User: The target is a bacterial MarR family transcriptional regulator.

Target sequence: MDDESTHEPTLEDFALAISLLVRRIRADAPPELREFSWTQKAVLTRLEKEGAMTSADLARAERIKPQSMSSAIASLVTMGLIERHAHPTDGRQMLIKLSAKGTKLRRTTREAKHAWLAQAITRLNKQEQALLFKAGALIARMVEDERD

Starting binder: PPPPTPAQRRLRRLLRLMKRLIDEEVEENPDPDNIDEGEYLKQQLAEIGKEEGGDPDIFGEDADDEDATEEDIALAILKFWIPRLRMALLQ

A model of the two together, with the target as the first chain:
């Protein structure tokens, strides 16, 4: 038995575990997502999380150049995944939001990723599952407390 | 221009460490999606370097390479991997 079983977890051990989990979750993403740029994926995720936003708000939130954001938005509109609507308080501005097709894509993608994770968790014993869920709560707090 | 503040120097070092982590990840897993993500992330880091670090060309060839402390490396690892886990679950 190697010393790893008596070793206190290091930051490097934590980083490796996170990287393996990220890579494995991504391996089950629907293949059609590989056709989207990361900017396009980020726009869809942001709109799902925060609702309708202007192009300027999206560019600022994602810290990308406005021209790059405009290009990604135009592509997603052409794909029918997002829509432009009149701004409720300033008719000269357009709000961007997920379309019905975009909402469905986000839901099916999320379901596919969660299906693998759920199956992987069932292969753990009850004590391991309880520990993993407590660790998940800690990770969520770490992410929520992170600023910038 | 004035020399960078201590806070700016620390931020610049962190951003450069994060760029190295991105480049290593792409090198180890060079599929097109990882390459595109790497470029997306480096664009964000460059914008932070310009706006908050006071360096409009933070990843330039003549960028100052200072020795990283263990604390700097640990922070870069955390700031690189934790958000990527969050995005993997959300995207």
């Amino acid at each position: 038995m190697d010393d790893e079983s008596t070793h206190e977890p290091t930051l490097e051990d934590f980083a490796l575990a996170i990287s393996l989990l990220v890579r494995r979750i991504r391996a089950d993403a629907p293949p059609e997502l590989r056709e989207f740029s990361w900017t396009q994926k980020a726009v869809l995720t942001r709109l799902e999380k925060e609702g309708a936003m202007t192009s300027a708000d999206l560019a600022r939130a994602e810290r990308i150049k406005p021209q790059s954001m405009s290009s990604a938005i135009a592509s997603l509109v052409t794909m029918g995944l997002i829509e432009r609507h009149a701004h409720p308080t300033d008719g000269r501005q357009m709000l961007i939001k997920l379309s019905a097709k975009g909402t469905k894509l986000r839901r099916t993608t999320r379901e596919a990723k969660h299906a693998w994770l759920a199956q992987a968790i069932t292969r753990l014993n009850k004590q391991e599952q309880a520990l993993l869920f407590k660790a998940g709560a800690l990770i969520a707090r770490m992410v929520e407390d992170e600023r910038d | 221009p004035p020399p960078p503040t201590p806070a700016q120097r620390r931020l610049r070092r962190l951003l450069r460490l994060m760029k190295r982590l991105i480049d290593e990840e792409v090198e180890e897993n060079p599929d097109p999606d990882n390459i595109d993500e790497g470029e997306y992330l480096k664009q964000q880091l460059a914008e932070i370097g310009k706006e908050e670090g006071g360096d409009p060309d933070i990843f330039g060839e003549d960028a100052d390479d200072e020795d990283a402390t263990e604390e700097d490396i640990a922070l870069a690892i955390l700031k690189f991997w934790i958000p990527r886990l969050r995005m993997a679950l959300l995207q």

Expert: All structures and binding outcomes here are computed predictions, with nothing measured experimentally.

User: The first step mutates the binder with E28Q, D33W and L78F. E28 grazes target R23, D33 hydrogen-bonds to target W38 and pairs with K41, and L78 rests on target L11 and F14. What happens?

Expert: Predicted affinity is about the same, so the starting design remains the baseline. Q28 has no steady contact, W33 lies against target R26, R34, W38 and K41, and F78 meets target F14 and M142. New packing may offset the lost salt bridge.

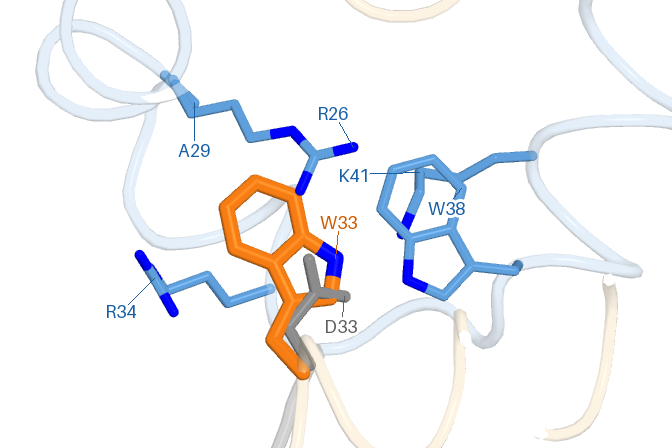
D33W beside target R26, R34, W38 and K41, with the old side chain gray, the new one orange and target residues blue. In every panel, a dashed line is a polar contact in that particular model; the text follows the consensus of the predictions, so the two can differ.

User: What about E37I and E47M? In helix 2, E37 salt-bridges to target R26 and touches W38, while E47 skims target R63.

Expert: The pair underperforms badly in silico and is dropped. No reliable pose emerges, though losing the charge opposite R26 is a plausible cause.

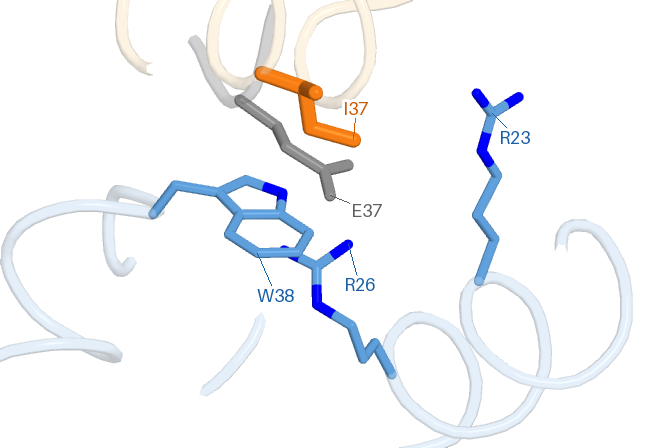
E37I near target R23, R26 and W38.

User: And E47M with A74V? A74, in helix 3, touches target L11.

Expert: Predicted affinity is higher, and this becomes the baseline. M47 lies along target R63, I64 and K65, while V74 still meets L11. Either may help by adding nonpolar surface. The result also points to E37I as the previous step's problem.

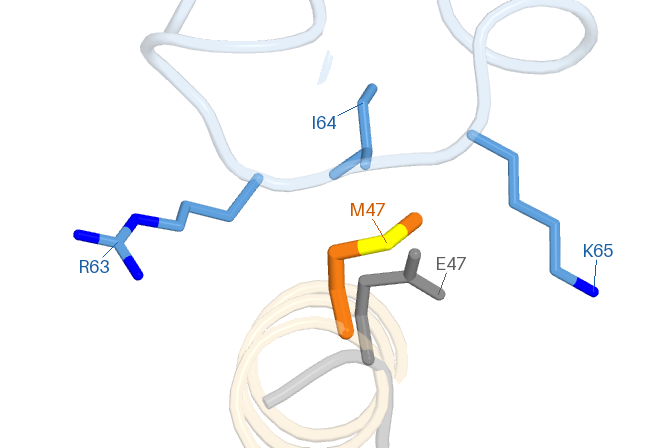
E47M with target R63, I64 and K65.

User: Next come E52A, K79R and R84K. E52 pairs with target R63, K79 pairs with target E146, and R84 sits near the like-charged target R26.

Expert: This underperforms in silico, so the baseline stays. A52 loses contact, R79 hydrogen-bonds to the E146 backbone, and K84 touches target V22 but remains near R26. Giving up two salt bridges probably costs affinity.

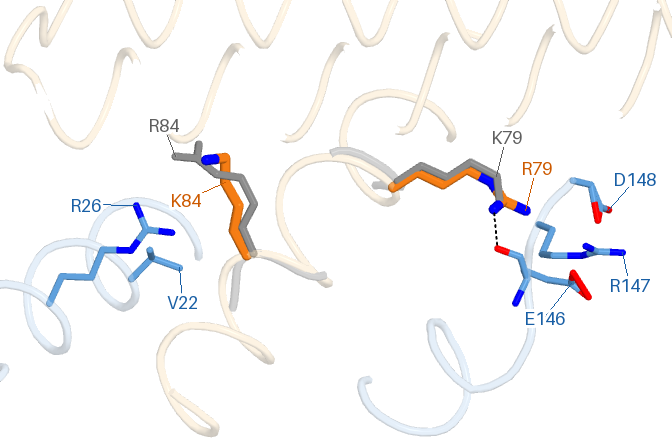
R84K and K79R among target V22, R26 and E146.

User: How do Q44R and I48Y fare? Both original residues lean on target R63, and Q44 hydrogen-bonds to the target's E62 backbone.

Expert: Predicted affinity is far lower, and neither is kept. The complex is too uncertain to read, but added positive charge and bulk may both suit R63 poorly.

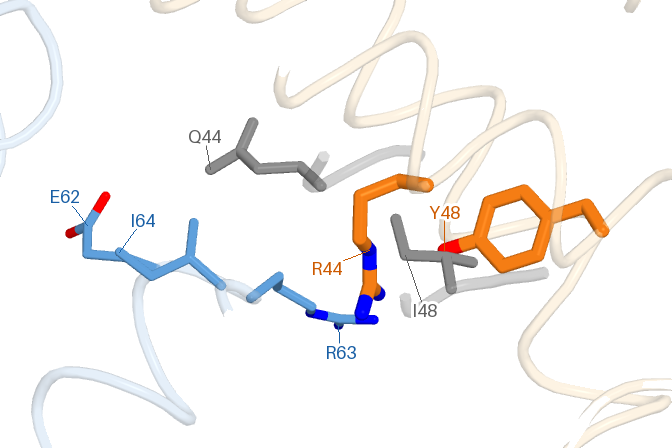
Q44R and I48Y overlaid on the baseline's pose, near target E62, R63 and I64.

User: What of D36Y and P83H? D36 sits against target S37 and W38, bonding to the W38 backbone. P83 brushes target E146.

Expert: They underperform in silico and are set aside. Y36 hardly reaches W38, and H83 has no lasting contact. The missing backbone hydrogen bond may explain the decline.

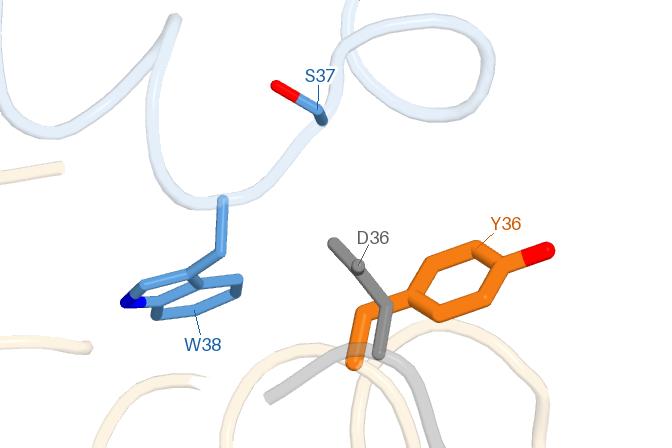
D36Y beside target S37 and W38.

User: Suppose that aspartate changes through D36E, while K79L replaces the partner of target E146?

Expert: Predicted affinity is much lower, leaving the baseline in place. E36 keeps the aspartate's contacts, but L79 only grazes E146, and binder D33 loses its salt bridge to target K41 and its packing on W38. The two lost charge pairs may be responsible.

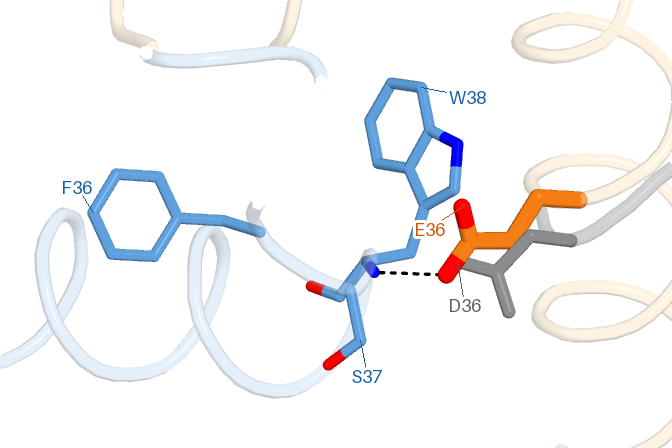
D36E with target F36, S37 and W38.

User: Now E37R, I48K and R86H. E37 pairs with target R26, I48 touches target R63, and R86 meets target V143 near the positive K49 and R147.

Expert: The variant underperforms severely in silico and is discarded. It has no dependable pose, but placing positive charges opposite two target arginines could cause repulsion.

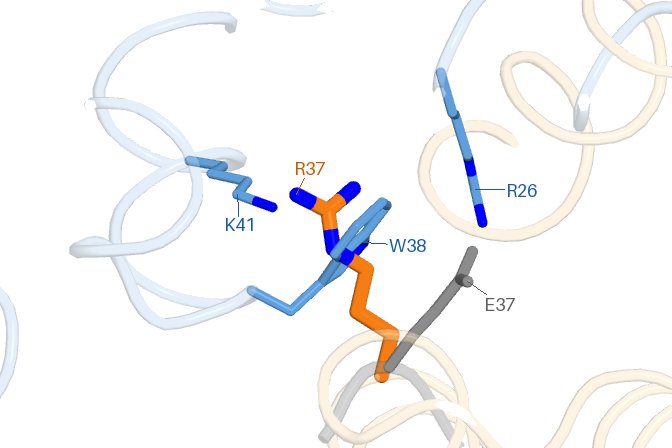
E37R overlaid on the baseline's pose, near target R26, W38 and K41.

User: And E25Q with Q43N? E25, in helix 1, salt-bridges to target R23. Q43 touches target I64 and bonds to the K65 backbone.

Expert: The baseline holds, as predicted affinity is far lower. Q25 has no steady partner, and N43 only skims target R63. Removing a charge and shortening a side chain likely loosens two separate anchors.

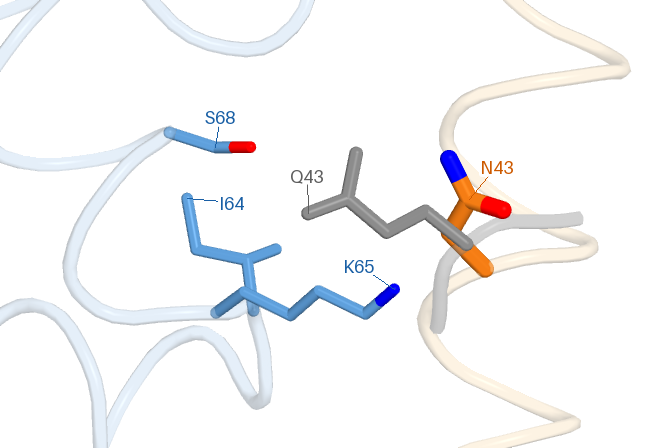
Q43N near target I64, K65 and S68.

User: What do I48Q and R84Y do? I48 rests on target R63, and R84 is close to target R26.

Expert: In silico they underperform heavily, and both are dropped. Without a trustworthy pose the cause is unclear. Any relief of repulsion at R26 may be outweighed by tyrosine's bulk or the loss of isoleucine's packing.

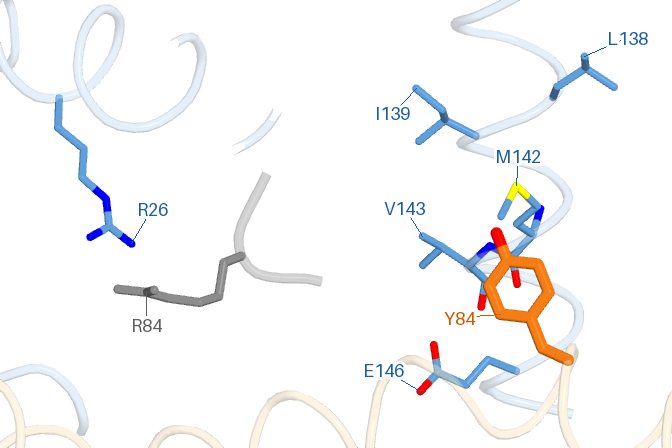
R84Y overlaid on the baseline's pose, with target R26, I139, M142 and V143.

User: Next are Q43E, I77A and P83I. Q43 contacts target I64 and K65, while I77 and P83 lightly touch target A15 and E146, respectively.

Expert: This outperforms the baseline in silico and replaces it. E43 keeps glutamine's contacts, packs against K65 and adds a hydrogen bond to target S68. Binder D33 gains a salt bridge to target R26. A77 and I83 have no steady contacts, though replacing proline could stabilize helix 3. The credit cannot be assigned to one mutation.

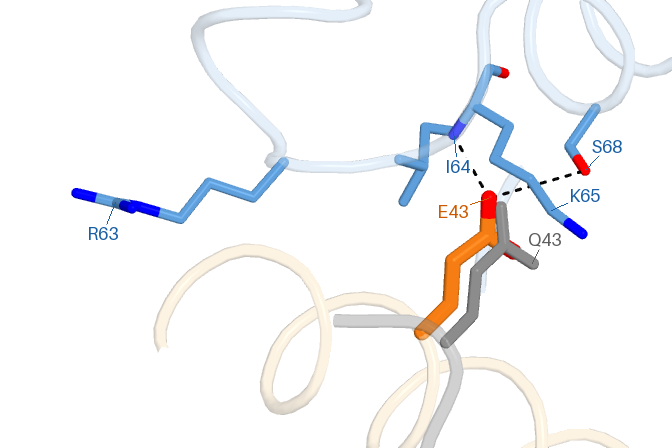
Q43E with target I64, K65 and S68.

User: How about R10W, E37W and V74W? R10 grazes target E146, E37 pairs with target R26, and V74 touches target L11.

Expert: Predicted affinity is far lower, so none carries forward. No convincing pose forms. Three large rings may crowd the interface, and position 37 loses its polar group.

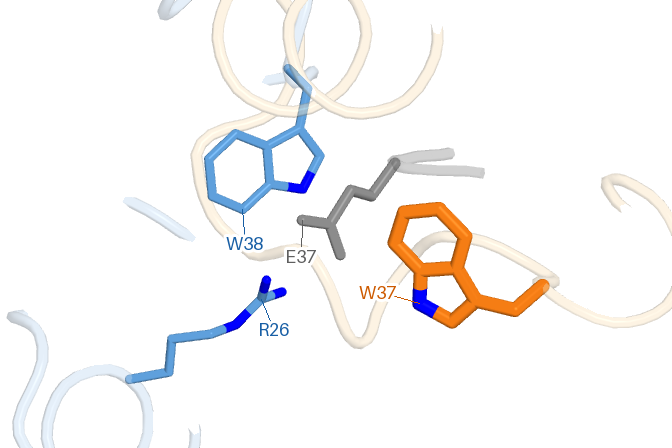
E37W overlaid on the baseline's pose, beside target R26 and W38.

User: What if D36E accompanies E43K? D36 holds target S37 and W38, and E43 engages target I64, K65 and S68.

Expert: The pair falls far below the baseline in silico and is rejected. E36 again keeps its contacts, while K43 loses its hold, perhaps repelled by K65. Still, D36E appears in two large declines and may contribute.

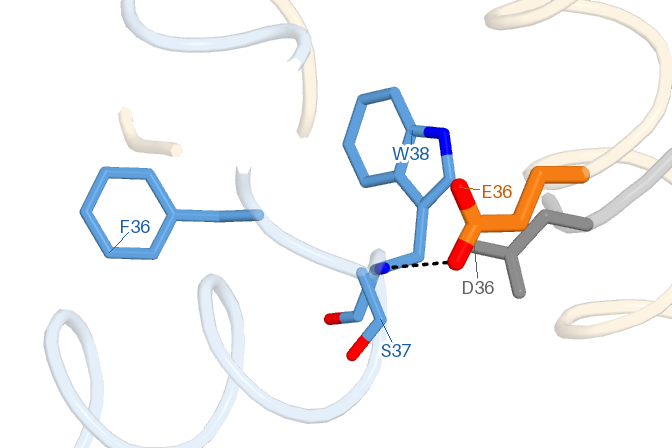
D36E near target F36, S37 and W38.

User: In helix 3, what about L78F, L85Y and L89D? L78 now meets target F14 and M142, and L85 target L21 and V22. L89 touches target I25 and bonds through the backbone to H114.

Expert: Predicted affinity is much lower, and the baseline stands. F78 preserves its contacts, Y85 loses L21, and D89 trades its contacts for a salt bridge to target K113. Since L78F was tolerated in the first step, polar groups entering this hydrophobic patch are the likelier cause.

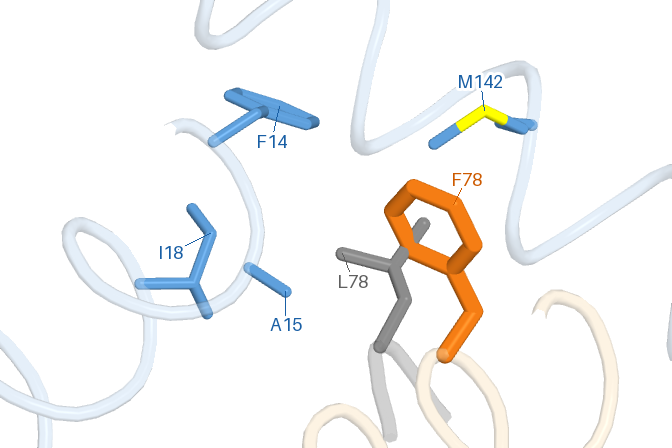
L78F among target F14, A15, I18 and M142.

User: And E37Q, M47Q and Q91L? E37 contacts target R26 and W38, and M47 target R63. The terminal Q91 lies on target W38, A42 and T45, with backbone bonds to R106 and K113.

Expert: Predicted affinity is essentially unchanged, so the baseline is retained. Q37 hydrogen-bonds to R26, Q47 still touches R63, and L91 keeps the same contacts. A neutral hydrogen bond can apparently stand in for the salt bridge at position 37.

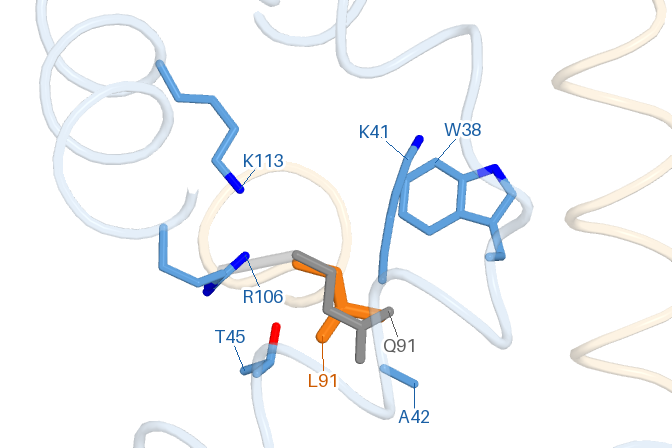
Q91L with target W38, A42, T45, R106 and K113.

User: What happens with E25L, N34Q and E37A? The glutamates pair with target R23 and R26, respectively, and N34 brushes R26.

Expert: They underperform by a wide margin in silico and are not kept. L25 and Q34 have no steady contacts, and A37 touches only target W38. Leaving both arginines without these polar partners probably drives the loss.

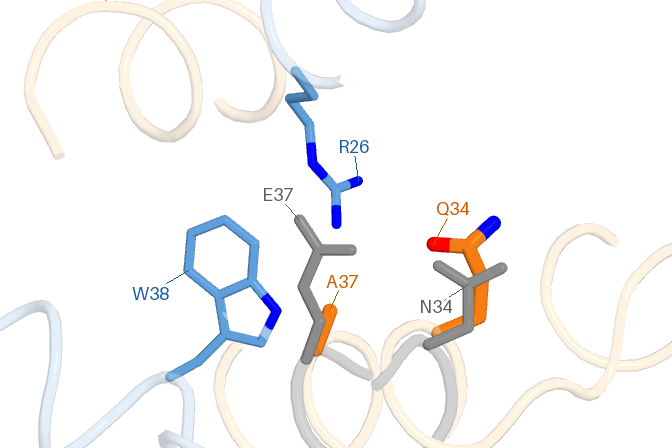
E37A and N34Q near target R26 and W38.

User: Which design is best overall, and what does this target want?

Expert: The best carries Q43E, E47M, A74V, I77A and P83I. Its predicted affinity is far higher than the start's, and its interface is confidently modelled.

Final binder: PPPPTPAQRRLRRLLRLMKRLIDEEVEENPDPDNIDEGEYLKEQLAMIGKEEGGDPDIFGEDADDEDATEEDIVLAALKFWIIRLRMALLQ

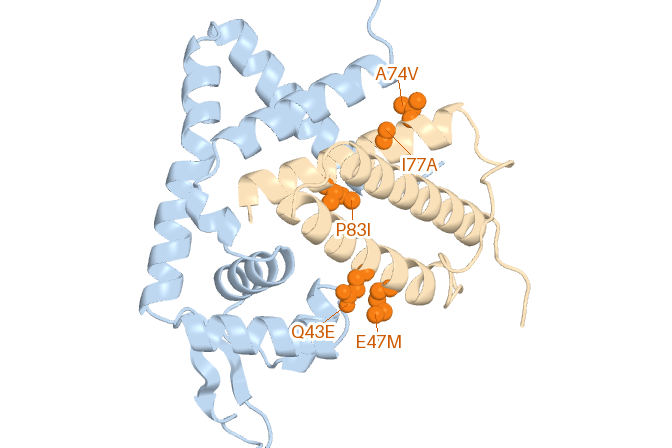
The final complex, with the target pale blue, the binder pale orange and side chains differing from the start as orange spheres.

The predictions favor acidic binder residues facing the target's positive ones: E25 at R23, D33 and E37 at R26, and E51 and E52 at R63. Glutamine seems acceptable at 37. They also favor binder D36 at target W38, E43 reaching target K65 and S68, and Q44, M47 and I48 around target R63. Binder Y40, W81 and I82 supply packing throughout, though they are never varied.

In helix 3, the predictions favor nonpolar side chains at 74, 78, 85 and 89, covering target L11, F14, L21, V22 and I25. They disfavor positive charges at binder positions 37, 43, 44 and 48, polar groups at 85 and 89, and replacing E25, D36 or K79. Because every step combines mutations, these preferences remain inferences.